Student: An arginine on the target, a bacterial 4-carboxymuconolactone decarboxylase, meets both chains of this antibody Fv. The target sequence is: MRKRLWPDEEGGIAFFRALDPDFADFIITHGYGAIYGDPTLDLRTRSLLTCAALAVMGRQRGIEAHFRGALNIGITGRELIAMLKQMGLYAGFATVNDAFRILKDVLDKRAAAER

The starting antibody, numbered sequentially along each chain, is: VH: QVQLVESGGGVVQPGRSLRLSCAASGFTFSNYNMHWIRQSPGKGLEWVAIIFIDDSYKYYADSVKGRFTISRDNSKNTLYLQMNSLRAEDTAVYYCAKQLPDYLGDVRVMTVWGQGTTVTVSS VL: DIQMTQSPSTLSTSVGDRVTITCRASQSIYDYLAWYQQKPGKAPKLLIYKASTLQSGVPSRFSGSGSGTEFTLTISSLQPDDFATYYCQQYYNGPTFGQGTKLEIK

In silico complex, binder last:
């Protein structure tokens, strides 16, 4: 059973868990748990939205982790490329250039790990 | 060598349940999307379900939604299909299959199939 | 669901013949099409994906073509080992298979 929302984004939660365990539990339960527990948006939609937001914001470590997460739930590299193109139309293609590079790096690593 | 071996088939009455297993070897099971496909004389090949690398995300054919559950145990290199409320039309040979590795991940075809296990649903 | 219709249902033919099997999709699937071969008592074997890409180890006498809604599998010079049933499968969305084309000795 998955209790964690985003394993690679737990860096901030791990910091609070070391500093204040009760506050870390609060963030997990009432922040991430409540939002991701709402069935209005399915996990696929939430993953694409998160990837798009992080790509536009330029959060490189978050982008990488969420690209891996998206691929693990069946979102394809082609769909992520299409999402980045869509974001480039509205946010500027220069804004998403780093996200394209990160996506390529993620796909390259996955291909190397397959046999 | 890559190998998939299904088990758990048999003869059951309508309305009963059956659990199929698929033992995988020769590849890193946890890195691949896995499928169940069935074949019957009346309907031919019919895709049944996929489970992704993140096993919280799954898709089913409309004909089995709500009755069948696909799952995996990566520690045992085993794929499962729990089949509830079985009907006569579920009678088929059931195959598990490994998806083709693909750089972009959108080539959803099956490169390695097991030999199949037979499920017969009859009164 | 995308319906996949194969024709013919059965094809009687001789060793050495050029064989063409067709597959039609009920809507555009671009090039998201695969072909499988199945012999009695065996699981299907992947021959072609992306409409025309030959799977590793498949003899070059097999070829695929088409895009959109119409696709063909061609065997340029039929061999005895090629008598089998052939299935197309789309993977543009949830996978669906054609009904099969049985290739029989004449």
């Amino acid at each position: 059973m998955r209790k964690r929302l985003w394993p690679d984004e737990e860096g901030g939660i791990a910091f609070f868990r070391a500093l204040d365990p009760d506050f870390a539990d609060f963030i997990i339960t009432h922040g991430y748990g409540a939002i991701y527990g709402d069935p209005t948006l399915d996990l696929r939609t939430r993953s694409l939205l998160t990837c798009a937001a992080l790509a536009v914001m330029g959060r490189q470590r978050g982008i990488e982790a969420h690209f891996r997460g998206a691929l693990n739930i069946g979102i394809t590299g082609r769909e992520l490329i299409a999402m980045l193109k869509q974001m480039g139309l509205y946010a500027g293609f220069a804004t998403v250039n780093d996200a394209f590079r990160i996506l390529k790096d993620v796909l390259d690593k996955r291909a190397a790990a397959e046999r | 060598q890559v190998q998939l071996v299904e088990s758990g088939g048999g003869v059951v009455q309508p309305g009963r349940s059956l659990r199929l297993s698929c033992a995988a070897s020769g590849f890193t099971f946890s890195n691949y999307n896995m499928h169940w496909i069935r074949q019957s004389p009346g309907k031919g090949l019919e895709w049944v379900a996929i489970i992704f690398i993140d096993d919280s995300y799954k898709y089913y054919a409309d004909s089995v939604k709500g009755r069948f559950t696909i799952s995996r145990d990566n520690s045992k290199n085993t794929l499962y299909l729990q089949m509830n409320s079985l009907r006569a039309e579920d009678t088929a040979v059931y195959y598990c299959a490994k998806q083709l590795p693909d750089y972009l991940g959108d080539v959803r075809v099956m490169t390695v199939w097991g030999q199949g296990t037979t499920v017969t649903v009859s009164s | 669901d995308i319906q996949m219709t194969q024709s013919p249902s059965t094809l009687s033919t001789s060793v050495g013949d050029r064989v063409t099997i067709t597959c039609r999709a009920s809507q555009s699937i671009y090039d998201y099409l695969a072909w499988y071969q199945q012999k009695p008592g065996k699981a299907p074997k992947l021959l072609i994906y992306k409409a025309s890409t030959l799977q590793s180890g498949v003899p070059s006498r097999f070829s695929g073509s088409g895009s959109g809604t119409e696709f063909t599998l061609t065997i340029s010079s039929l061999q005895p080992d090629d008598f089998a049933t052939y299935y197309c499968q789309q993977y543009y969305n949830g996978p669906t298979f054609g009904q099969g084309t049985k290739l029989e000795i004449k």

Tutor: That is target R78, which forms a salt bridge with heavy-chain D106, hydrogen-bonds to light-chain Y32 and lies near the like charge of light-chain K50. All structures and binding outcomes here are predictions, with no experiment behind them.

Student: Does the antibody attach better after G to D at heavy-chain position 105?

Tutor: No, it is predicted to attach far less well. This CDR-H3 glycine only grazes target T76, and with aspartate no reliable pose emerges. Perhaps the loop needs glycine's flexibility or small size. The starting design remains the incumbent, our best so far.

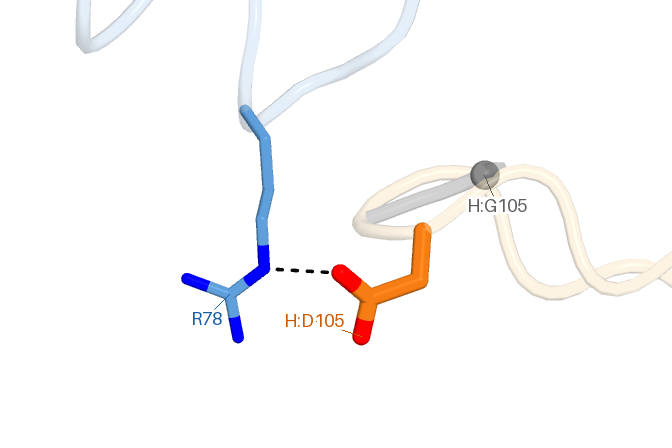
G to D at heavy-chain position 105 near target R78, with the old residue gray, the new one orange and the target blue. Each close-up shows one of several predicted models, with close polar atoms joined by dashes; the description keeps to bonds found in a majority of the models.

Student: Would P to A at heavy-chain position 101 tighten or loosen the grip?

Tutor: Tighten it, by prediction, so this candidate becomes the incumbent. Both residues rest against target E114, so that contact doesn't explain the gain. Removing proline's rigid ring may let CDR-H3 settle more comfortably.

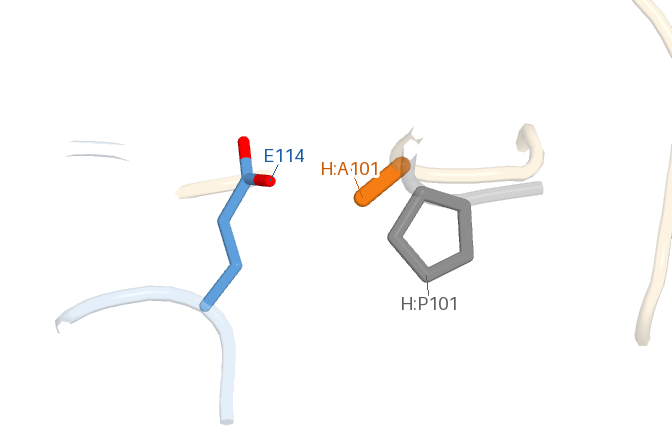
P to A at heavy-chain position 101, with target E114.

Student: Does the candidate with Y to D at heavy-chain position 32 and I to F at 53 outperform the incumbent?

Tutor: No, it is predicted to underperform badly and is dropped. In the incumbent, heavy-chain Y32 in CDR-H1 hydrogen-bonds to the backbone of target E114, and heavy-chain I53 in CDR-H2 lies against target N72. The candidate cannot be placed with confidence, and neither substitution can be blamed alone.

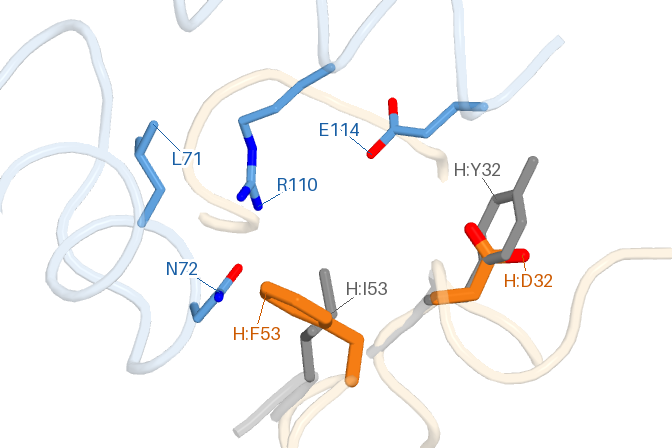
Y to D at heavy-chain position 32 and I to F at 53, overlaid on the incumbent's pose, with target L71, N72, R110 and E114.

Student: Would Y to N at heavy-chain position 32, with Y to A at 57, disrupt binding?

Tutor: No, predicted binding improves, and both carry forward. Heavy-chain position 32 gives up its hydrogen bond to target E114, while 57, in CDR-H2, keeps target I73 but leaves L43. Heavy-chain D55 also loses its salt bridge to target R4. These losses don't explain the improvement, and the credit belongs to the pair.

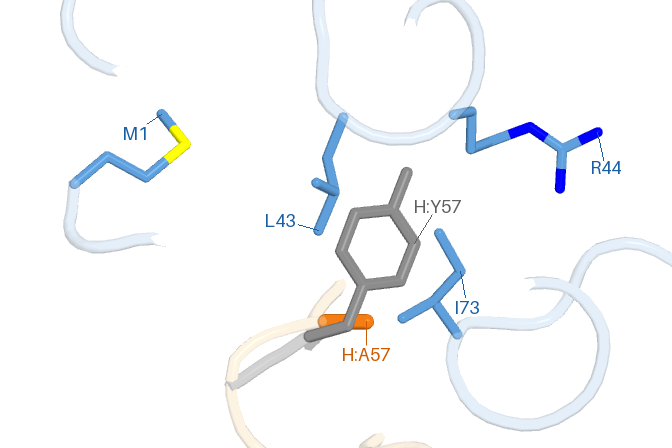
Y to A at heavy-chain position 57, with target M1, L43, R44 and I73.

Student: Does L to Y at heavy-chain position 104 weaken or strengthen the association?

Tutor: It strengthens the modelled association, giving a new incumbent. Like leucine, this CDR-H3 tyrosine bonds backbone to backbone with target G77 and nestles against G77 and R78. It also reaches target L107, so the longer aromatic side chain plausibly covers more nonpolar surface. Elsewhere, heavy-chain N31 gains a hydrogen bond to the backbone of target E114, while heavy-chain A101 loses touch with that glutamate.

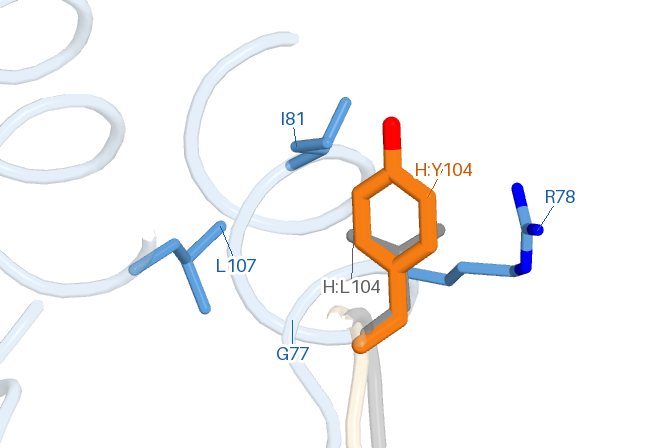
L to Y at heavy-chain position 104, with target G77, R78, I81 and L107.

Student: Is N to T at heavy-chain position 32 deleterious?

Tutor: Yes, predicted binding falls, so asparagine stays. It only brushes target R115, and threonine makes no lasting contact. However, neighbouring heavy-chain N31 loses its bond to target E114, suggesting an indirect effect through loop shape.

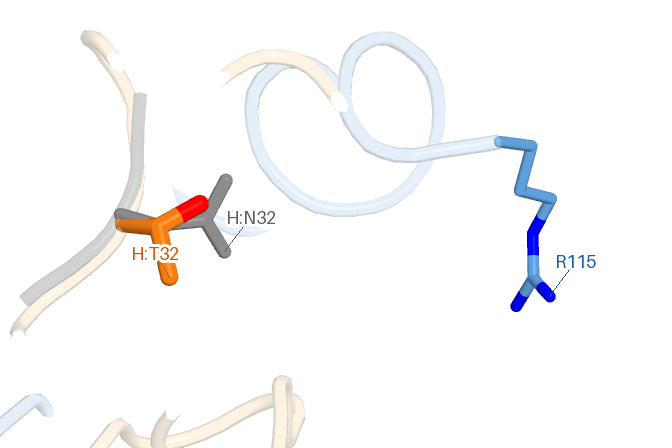
N to T at heavy-chain position 32, with target R115.

Student: Does the antibody attach better after F to Y at heavy-chain position 27?

Tutor: No, it is expected to attach about as before, and the incumbent stands. Either CDR-H1 ring merely skims target R115, and the added hydroxyl finds no bonding partner on the target.

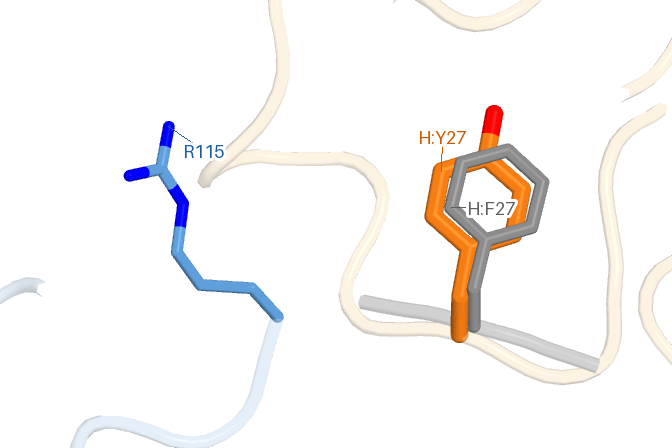
F to Y at heavy-chain position 27, with target R115.

Student: Would N to S at heavy-chain position 32, with Y to W at 103, tighten or loosen the grip?

Tutor: Loosen it greatly, in the prediction, so neither is kept. Heavy-chain Y103 in CDR-H3 lies along target helix residues L107, D108 and A111, hydrogen-bonding to D108. Tryptophan retains that bond and L107, but shifts toward target I81 and K104. Serine has no stable contact. Heavy-chain Y104 loses target L107, and heavy-chain N31 loses its bond, although heavy-chain A101 regains target E114. The bulkier ring may displace its neighbour, but serine could contribute too.

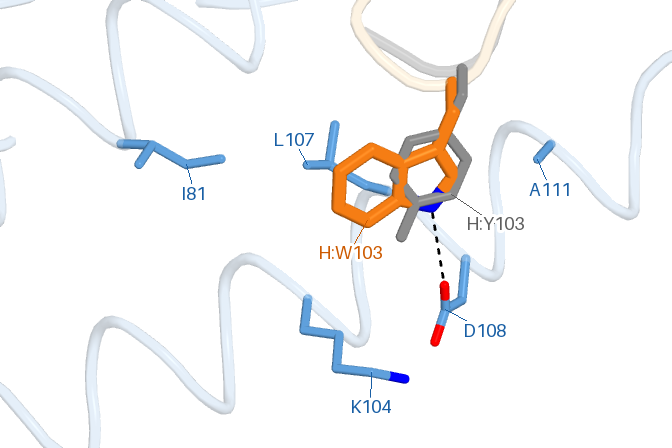
Y to W at heavy-chain position 103, with target I81, K104, L107, D108 and A111.

Student: Does the candidate with Y to K at heavy-chain position 103 outperform the incumbent?

Tutor: No, its computed binding is far worse, and it is discarded. Lysine keeps target L107 and A111, makes a salt bridge with D108 and adds a backbone hydrogen bond to E114, while heavy-chain N31 loses its own. Charge pairing apparently cannot replace the ring's fit against the helix.

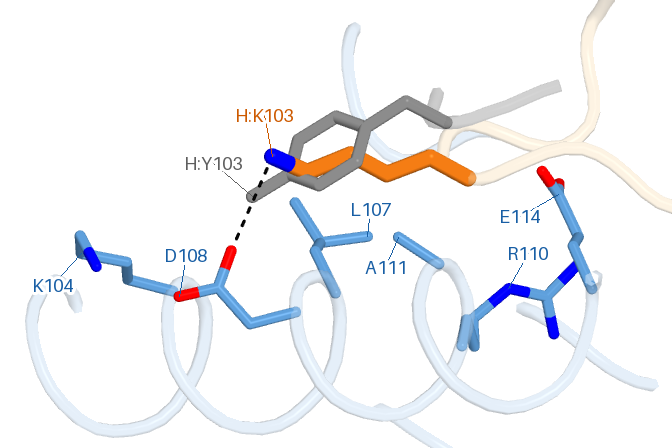
Y to K at heavy-chain position 103, with target K104, L107, D108, R110, A111 and E114.

Student: Would T to F at heavy-chain position 28 disrupt binding?

Tutor: No, predicted binding looks undisturbed, but without a gain threonine stays. This CDR-H1 residue touches target R115, and phenylalanine adds E114. Both sit at the target chain's end, where extra contact may be worth little.

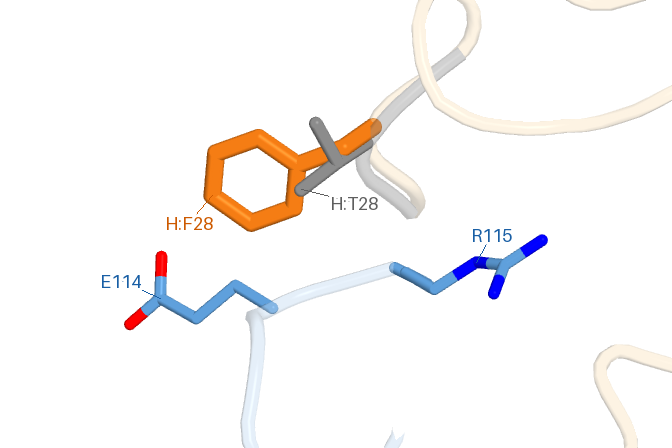
T to F at heavy-chain position 28, with target E114 and R115.

Student: Does Y to R at heavy-chain position 103 weaken or strengthen the association?

Tutor: It sharply weakens the modelled association, so tyrosine remains. Like lysine, arginine touches target L107 and A111 and pairs with D108, and heavy-chain N31 again loses its bond. Heavy-chain A101 regains target E114 and light-chain Y32 bonds to target R78, without rescuing it. Shape seems to matter more here than charge.

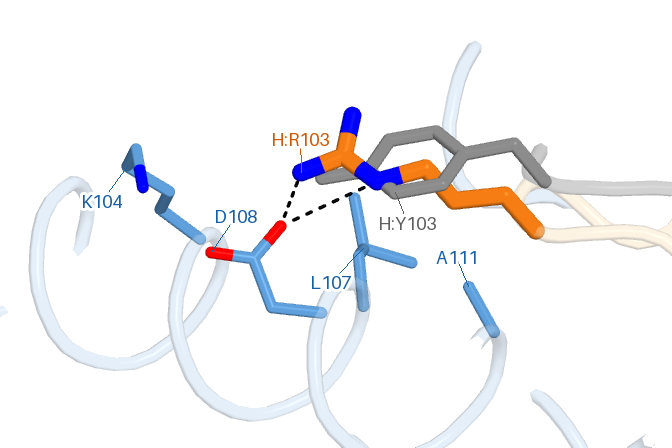
Y to R at heavy-chain position 103, with target K104, L107, D108 and A111.

Student: Is R to K at heavy-chain position 108 deleterious?

Tutor: No, it is predicted to be neutral, leaving the incumbent unchanged. This CDR-H3 arginine hydrogen-bonds to the backbone of target G74, whereas lysine has no persistent contact, so that bond appears dispensable.

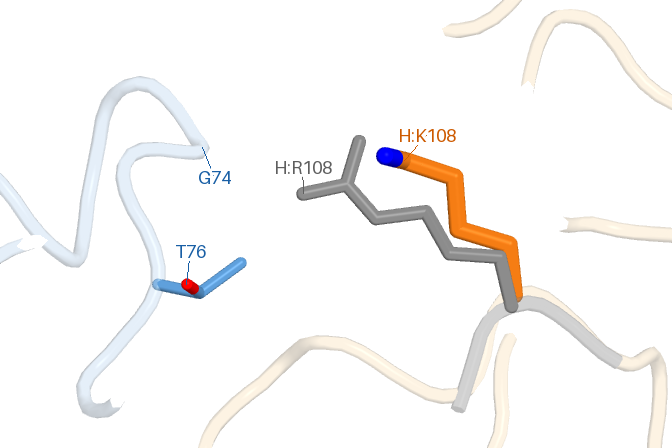
R to K at heavy-chain position 108, with target G74 and T76.

Student: Does the antibody attach better after N to H at heavy-chain position 31?

Tutor: No, it is expected to attach less well, so asparagine is retained. Its hydrogen bond to the backbone of target E114 gives way to a glancing touch, though heavy-chain A101 regains contact there. Histidine's ring probably cannot reproduce the amide's geometry.

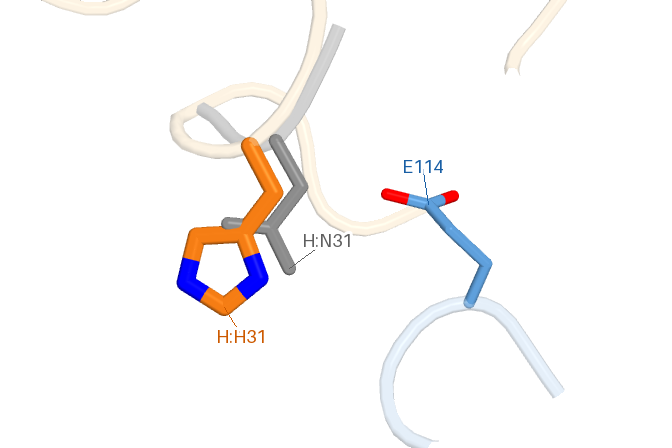
N to H at heavy-chain position 31, with target E114.

Student: Would F to L at heavy-chain position 52 tighten or loosen the grip?

Tutor: Loosen it severely, by prediction, so phenylalanine stays. Its ring in CDR-H2 covers target I73 and G74, and leucine yields no trustworthy pose. A flat ring may suit the exposed backbone around glycine better than a branched side chain.

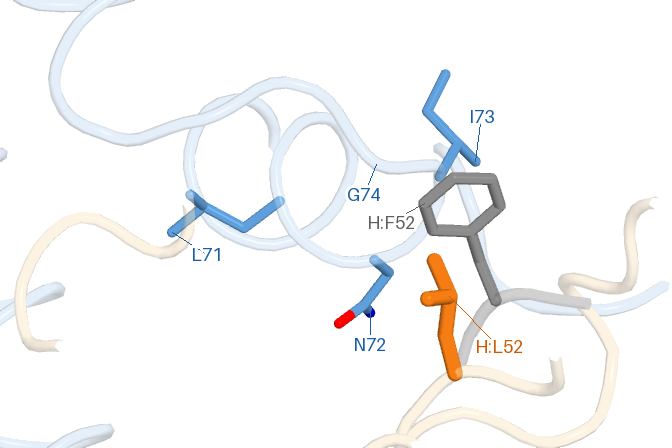
F to L at heavy-chain position 52, with target L71, N72, I73 and G74.

Student: Which design comes out best?

Tutor: The one with heavy-chain Y to N at 32, Y to A at 57, P to A at 101 and L to Y at 104. Its predicted binding is far better than the start's, with moderate confidence in the interface. Its sequence is: VH: QVQLVESGGGVVQPGRSLRLSCAASGFTFSNNNMHWIRQSPGKGLEWVAIIFIDDSAKYYADSVKGRFTISRDNSKNTLYLQMNSLRAEDTAVYYCAKQLADYYGDVRVMTVWGQGTTVTVSS VL: DIQMTQSPSTLSTSVGDRVTITCRASQSIYDYLAWYQQKPGKAPKLLIYKASTLQSGVPSRFSGSGSGTEFTLTISSLQPDDFATYYCQQYYNGPTFGQGTKLEIK

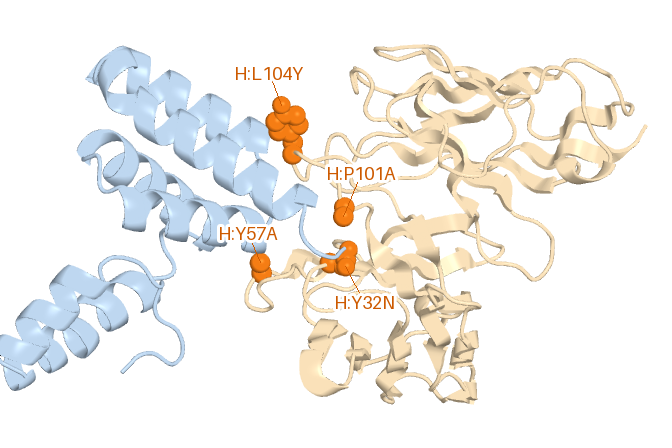
The final complex, with the target pale blue, the antibody pale orange and the substituted side chains as orange spheres.

Student: What does this target want from a binder?

Tutor: The predictions favor an interface carried by the heavy chain. They prefer tyrosine at heavy-chain 103 against target L107, D108 and A111, tyrosine at 104 spanning target G77, R78 and L107, and phenylalanine at 52 over target I73 and G74. They also favor heavy-chain N31 bonding to target E114, alanine over proline at heavy-chain 101, and heavy-chain N32 and A57 together. The backbone bonds from heavy-chain I53 and D54 to target N72 persist, as does the salt bridge from heavy-chain D106 to target R78, though no candidate isolates their worth. In the heavy chain, the predictions argue against lysine or arginine at 103, aspartate for G105, leucine at 52, histidine at 31 and threonine at 32.